# Designing a Minibinder for a DUF1828 Protein

The target is a DUF1828 domain-containing protein from Weeksellaceae.

Target sequence: MKNILKPFTSIGEFRLNSLISDYSNIFNLIEDEYDNITNWTTYYVEGQDIILFVENKFIVSIKCKELCIYNNINLIKSSTDIFKTMNLNVQFDEEVYIDDFEIQKVYNVDSLGLQCWTNVNNIIVSIII

Starting binder: MKRRLRRLLFLLTPKKARLKRMIDYLEKILEDDDDEDIEEELERVERKLERTEERIRIVKAILEAIED

Here is the predicted structure of the unmutated complex.
Amino acid sequence: MKNILKPFTSIGEFRLNSLISDYSNIFNLIEDEYDNITNWTTYYVEGQDIILFVENKFIVSIKCKELCIYNNINLIKSSTDIFKTMNLNVQFDEEVYIDDFEIQKVYNVDSLGLQCWTNVNNIIVSIII
Amino acid sequence: MKRRLRRLLFLLTPKKARLKRMIDYLEKILEDDDDEDIEEELERVERKLERTEERIRIVKAILEAIED
């Protein structure tokens, strides 16, 4: 299985706090524009469901939208209630309008070091570490 | 303008979460060891979190004002 979540550490082959240059010879990275408010540069991994956020050459956050495996369960398209069945606390943070028509809810699961974004019915659409 | 603000919000929100995790990590270190350098780093990260939260509030307010 691809995109295995290791809390606080990695999703799949991509490790938090590693140099982005470590991956450029292995994967085709597509660099998006630098954001001077956050100091983050976004990298898309071509052909993969992975988005890398980079600050000062280091991966500081990793996002996946289709597959994120924890305890042999794909968290994507699961309800946030899945965390409660694992005896994990889920804390609502905020709502974010994606466009004029879609709102997503943001939850933090601090014990796993992750943020999940959900639709209005609390179904997980993306995971960010 | 709307698109750029939404993209900024898309970055600010995970950055807020990362800053909170850094605070939790630094606070745990301080439970076991009084370290002046770690206390200073904690204060720096706390200020970054406050600024990030303020930026989120401002961007949301601007988006609400221009969406009508």

All structures and binding changes here are computed predictions, not measurements.

## Round 1

Arg6, in the binder's first helix, packs against target Asp99 and forms a salt bridge with Asp100. Is R6N an improvement over the starting design?

Result: No, a predicted step backward. Asn6 instead hydrogen-bonds to the backbone of target Ile98. A short, neutral side chain probably engages this acidic loop less fully.

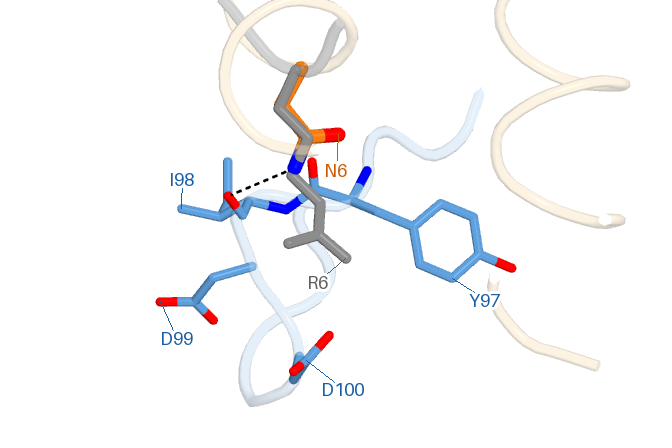
R6N beside target Tyr97 through Asp100, with the old side chain gray, the new one orange and target residues blue. Dashes in these pictures mark polar contacts in a single prediction; the text goes by what most predictions agree on, which may be fewer bonds.

## Round 2

Binder Arg21 rests against target Gly113 and hydrogen-bonds to its backbone. Is R21Y affinity-enhancing, affinity-reducing or neutral?

Result: Strongly affinity-reducing in the model. Tyr21 contacts target Gly113 and hydrogen-bonds to Asp110, but the backbone bond disappears and binder Arg18 stops packing on target Val60. A rigid ring may fit here less well than flexible arginine.

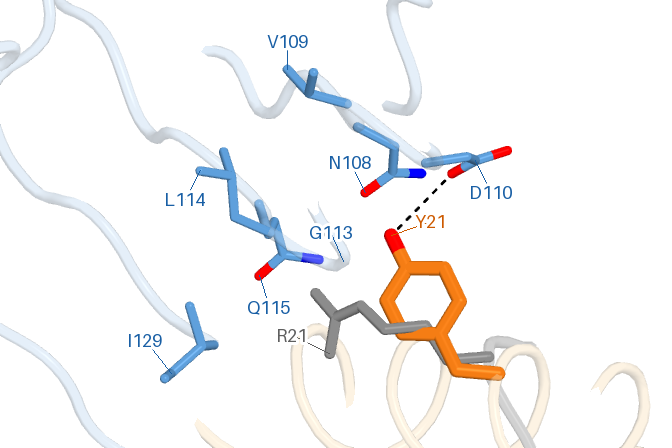
R21Y near target Asp110, Gly113 and Gln115.

## Round 3

Binder Lys16 forms salt bridges with target Asp93 and Glu94. How does K16Y change binding?

Result: It sharply erodes predicted binding. The variant has no reliable placement on the target. Losing a positive charge beside these carboxylates is a plausible cause.

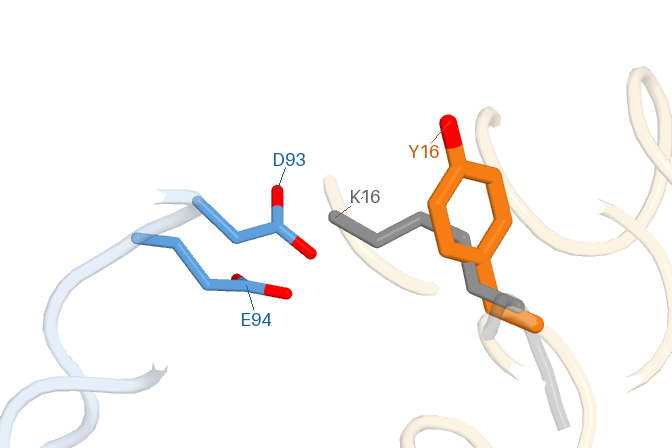
K16Y laid onto the earlier design's pose, beside target Asp93 and Glu94.

## Round 4

Binder Arg18 packs against target Val60 and hydrogen-bonds to its backbone and to Asn17. Would R18L bind better or worse than the starting design?

Result: Better; predicted binding improves, making this the current lead. Leu18 keeps the packing without the hydrogen bonds. Binder Phe10 also gains contact with target Val96, and binder Lys15 pairs with target Glu55. A compact hydrophobic side chain likely suits the valine surface.

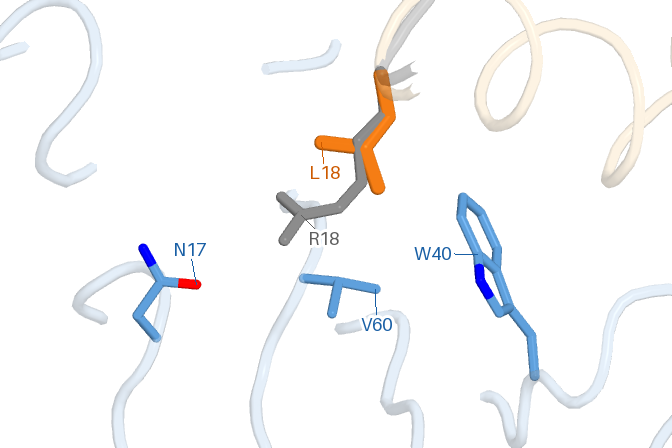
R18L with target Asn17, Trp40 and Val60.

## Round 5

Binder Arg6 pairs with target Asp100, which also lies near binder Glu67 in the second helix. Binder Lys15 contacts target Thr38, Trp40 and Glu55. Would swapping in R6H, K15E and E67K be an upgrade?

Result: No, a major predicted downgrade. No dependable pose emerges. Glu15 could repel target Glu55, and histidine could weaken the Asp100 pairing, but the swaps' effects cannot be separated.

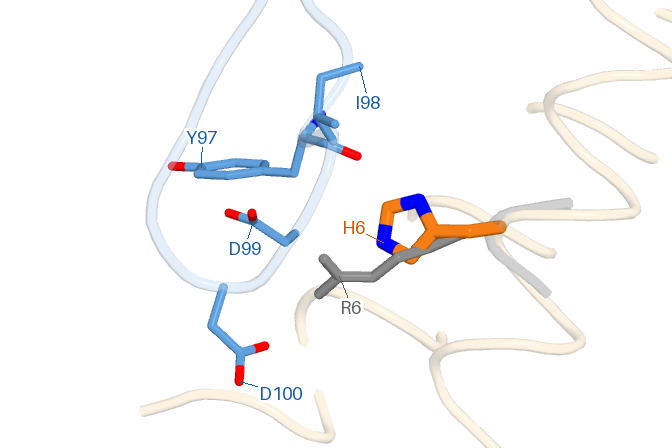
R6H laid onto the earlier design's pose, near target Tyr97 through Asp100.

## Round 6

In the current lead, Arg7 hydrogen-bonds to the backbone of target Glu33, and Pro14 packs against target Trp40 and Ile128. Binder Lys60, in the second helix, pairs with target Glu94 and bonds to the Glu95 backbone. Say we introduce R7A, P14I and K60F: gain, loss or no real change?

Result: A large predicted loss. Ile14 adds contact with target Phe53, but Ala7 and Phe60 make no lasting contacts. Binder Phe10 shifts, and Leu18 leaves target Val60. The missing polar interactions may outweigh any added packing.

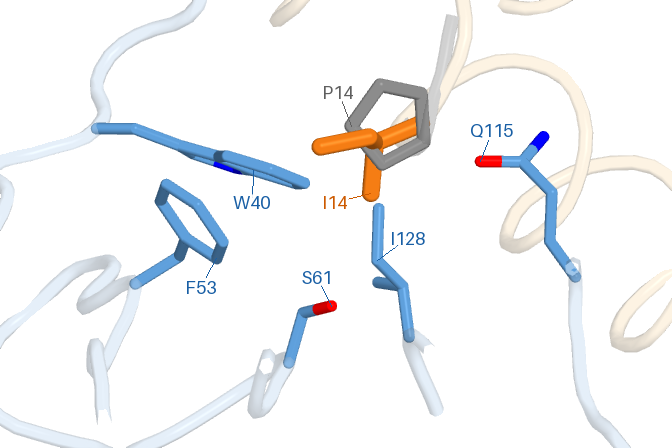
P14I among target Trp40, Phe53 and Ile128.

## Round 7

Binder Leu11 packs against target Asp35, Thr38 and Phe53, Leu18 against target Val60, and Arg21 against target Gly113. Do L11W, L18W and R21V together improve on the current lead?

Result: No, a long step backward in the prediction. The model cannot place the binder with confidence. The bulky tryptophans may crowd surfaces that accommodate leucine, though losing Arg21 could also matter.

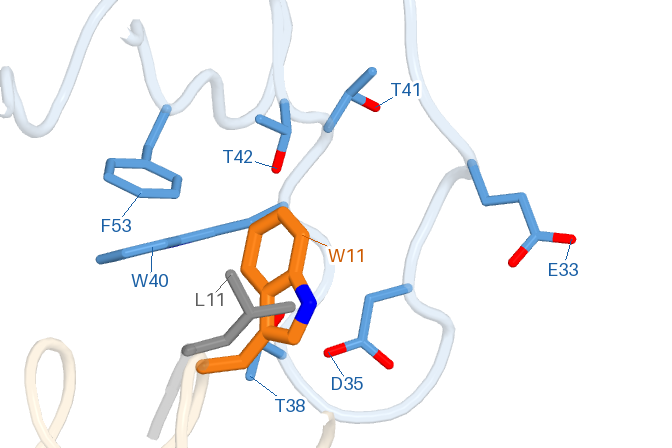
L11W near target Asp35, Thr38, Trp40 and Phe53.

## Round 8

Binder Lys60 reaches target Glu94 and the Glu95 backbone. Does K60F alone enhance affinity, reduce it or leave it unchanged?

Result: It greatly reduces predicted affinity. Phe60 finds no stable partner, and binder Leu9 and Phe10 lose contact with target Val96. Lysine probably anchors the binder to this acidic strand. This swap alone could account for the drop in round 6.

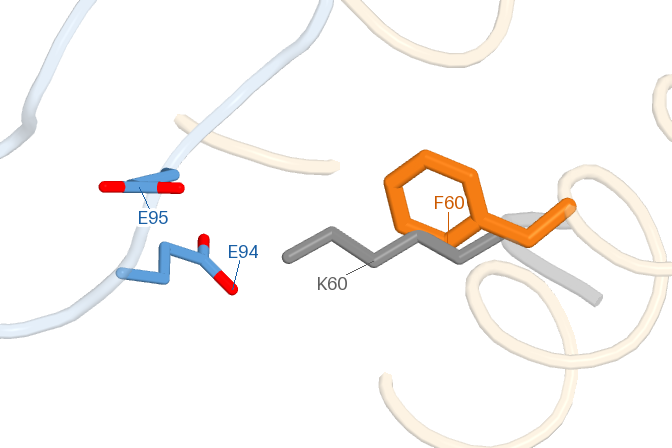
K60F beside target Glu94 and Glu95.

## Round 9

Binder Arg7 hydrogen-bonds to the backbone of target Glu33. What does R7A alone do to binding?

Result: It weakens predicted binding. Ala7 makes no persistent target contact, presumably because a methyl group can neither reach this acidic loop nor donate a hydrogen bond.

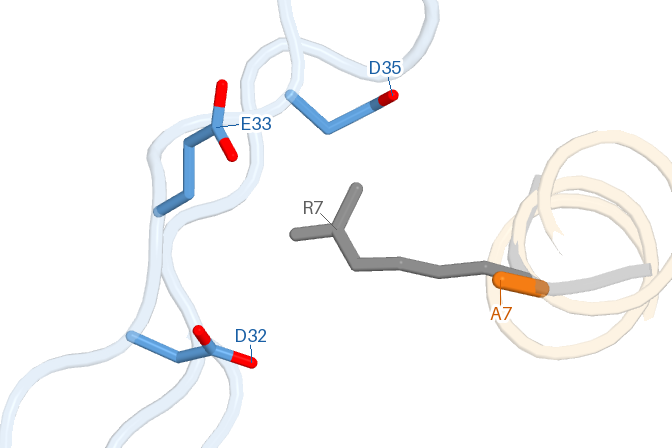
R7A near target Asp32, Glu33 and Asp35.

## Round 10

Binder Leu12 packs against target Thr38. Binder Arg55 lies against target Ile37 and bonds to its backbone, while binder Glu67 sits near the like-charged target Asp100. Would a variant with L12Q, R55S and E67K bind better or worse than the current lead?

Result: Much worse; predicted binding drops steeply. Gln12 and Ser55 only graze the target's Ile37–Thr38 loop, and Lys67 scarcely reaches Asp100. Relieving the repulsion apparently cannot offset the lost packing, although no swap is isolated.

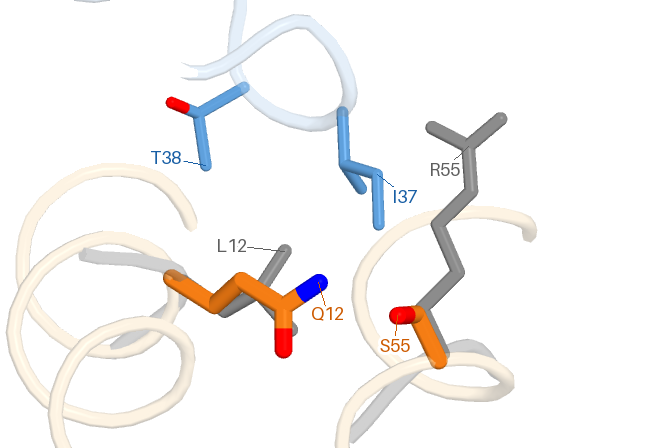
L12Q and R55S beside target Ile37 and Thr38.

## Round 11

Binder Arg7, Arg21 and Arg55 contact target Glu33, Gly113 and Ile37, respectively. Suppose we swap in R7N, R21S and R55V: is that an upgrade?

Result: No, a severe predicted downgrade, with no trustworthy pose. Shortening these side chains and removing their charges probably weakens attraction to the acidic target.

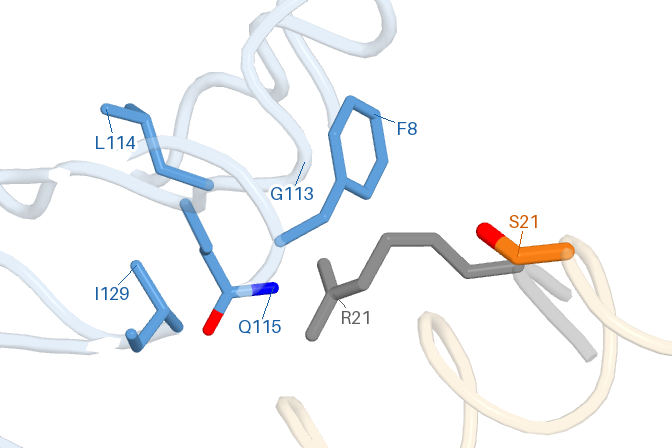
R21S near target Gly113, Gln115 and Ile129.

## Round 12

Binder Arg6 contacts target Asp99 and Asp100. Binder Thr13 packs against target Val106 and Trp117, with a backbone hydrogen bond to Gln115, and binder Pro14 meets target Trp40 and Ile128. With R6F, T13V and P14T, is there a gain, a loss or no real change?

Result: A predicted gain, and this variant becomes the current lead. Phe6 lies along target Tyr97 through Asp100. Val13 keeps threonine's contacts and adds target Glu94 and Val96, while Thr14 keeps proline's. Binder Phe10 trades target Val96 and Ile98 for Phe53, Lys63 and Ile128.

Broader nonpolar packing may repay the lost salt bridge, and removing proline may steady the helix. No single swap can be credited.

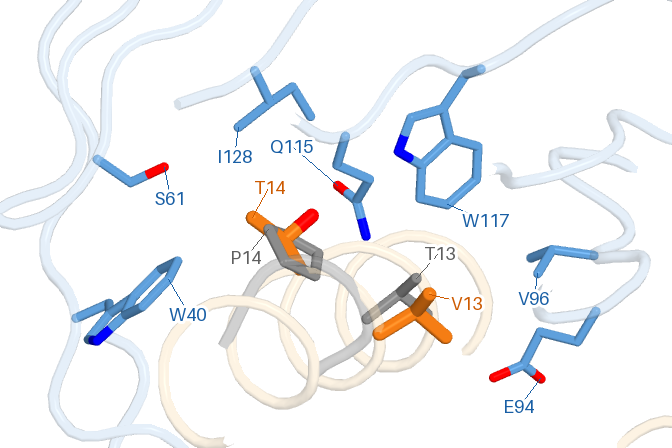
T13V and P14T among target Trp40, Val96, Trp117 and Ile128.

## Round 13

Binder Phe6 covers target Tyr97 through Asp100, Arg7 now engages target Asp32, Glu33 and Thr42, and binder Lys48 just brushes target Glu55. Are F6E, R7K and K48E together an improvement over the current lead?

Result: No, the model puts them a step behind. Glu6 brings negative charge near target Asp99, Lys7 retains only the Asp32 salt bridge, and Glu48 has no steady partner. Repulsion, lost packing and lost hydrogen bonds may all contribute.

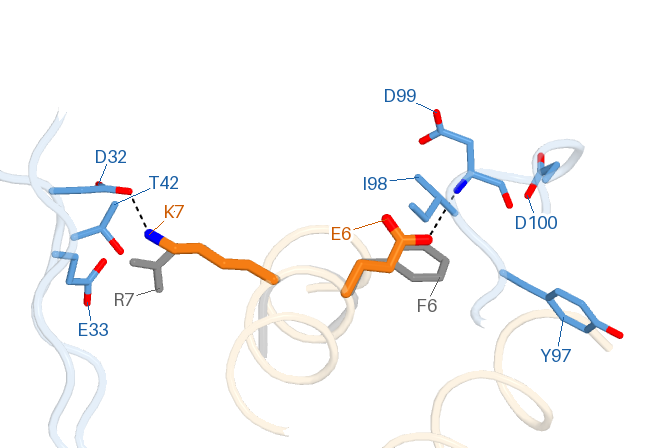
F6E and R7K with target Asp32, Glu33, Thr42 and Tyr97 through Asp100.

## Round 14

Ile29, in the binder's first helix, makes no sustained target contact. Is I29K affinity-enhancing, affinity-reducing or neutral?

Result: Predicted to be neutral, so the current lead stays. Lys29 is also clear of the target, likely too distant for its charge to help.

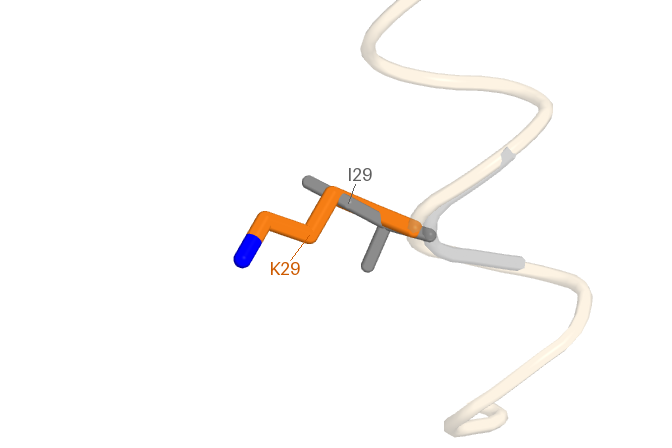
I29K, with no target residue close enough to draw.

## Round 15

Binder Phe6 lies along target Tyr97 through Asp100, Leu9 touches target Val96, and Leu12 touches target Thr38. How do F6W, L9F and L12I change binding?

Result: They substantially erode predicted binding. Trp6 bonds to the target's Tyr97 backbone but packs only on Ile98 and Asp99. Phe9 keeps target Val96, and Ile12 moves to Ile37. Despite new contacts elsewhere, binder Val13 loses target Val96 and Thr14 loses Ile128, suggesting that the larger rings may displace the helix.

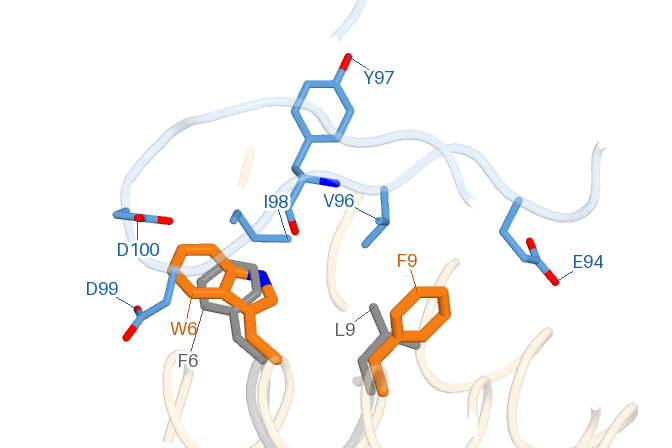
F6W and L9F near target Glu94 and Val96 through Asp100.

## Round 16

Binder Arg7 engages target Asp32, Glu33 and Thr42. Binder Lys15 contacts target Thr38, Trp40 and Glu55, and Lys16 pairs with target Asp93 and Glu94. Would R7K, K15M and K16Y together bind better or worse than the current lead?

Result: Worse; predicted binding falls. Lys7 keeps only the Asp32 salt bridge, Met15 keeps only the packing, and Tyr16 hardly reaches Asp93. Binder Lys48 picks up target Glu55, but binder Val13 loses target Glu94 and Val96. The lost polar interactions are a likely cause.

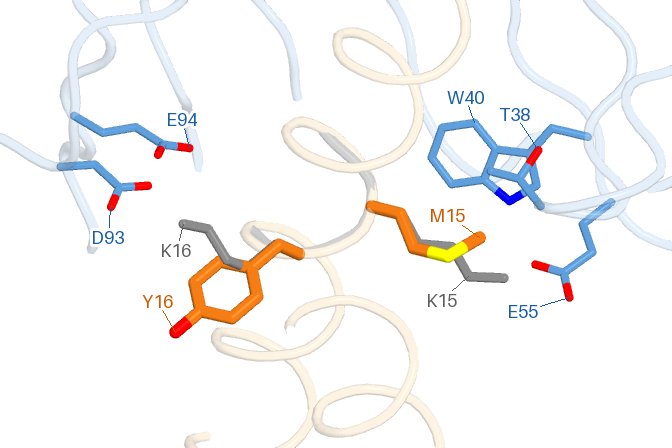
K15M and K16Y with target Thr38, Trp40, Glu55, Asp93 and Glu94.

## What this target wants

The best design comes from round 12 and carries R6F, T13V, P14T and R18L. It is predicted to bind far better than the start.

Final binder: MKRRLFRLLFLLVTKKALLKRMIDYLEKILEDDDDEDIEEELERVERKLERTEERIRIVKAILEAIED

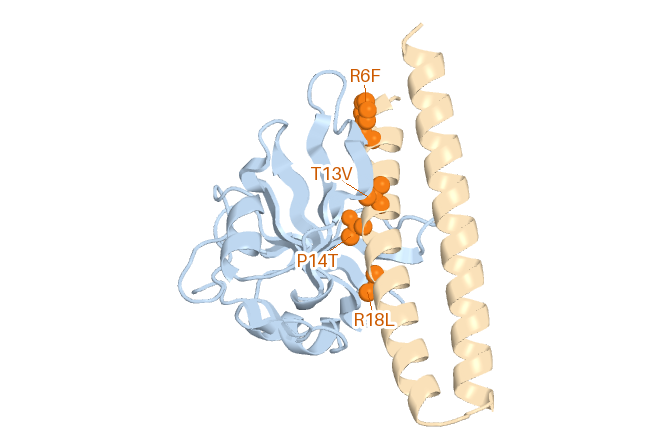
The final complex, with the target pale blue, the binder pale orange and side chains that differ from the start as orange spheres.

The predictions favor a mostly hydrophobic face on the binder's first helix. Phe6 covers the target's Tyr97–Asp100 stretch, while Phe10, Leu11, Val13, Thr14 and Leu18 meet a surface that includes target Trp40, Phe53, Val60, Trp117 and Ile128. Binder Leu9 and Leu12 add packing on target Val96 and Thr38. Of the retained swaps, only R18L is tested alone.

Around that face, the model favors long, positive side chains: binder Arg7 by target Asp32 and Glu33, Lys15 by target Glu55, Lys16 and Lys60 by target Glu94, Arg21 by target Gly113, and Arg55 by target Ile37.

The predictions argue against aromatic rings at binder positions 16, 21 and 60, alanine at 7 and asparagine at 6. More tentatively, since the evidence comes from combined swaps, they disfavor negative charge at 6 or 15, tryptophan at 6, 11 or 18, and weaker packing at 12 and 55.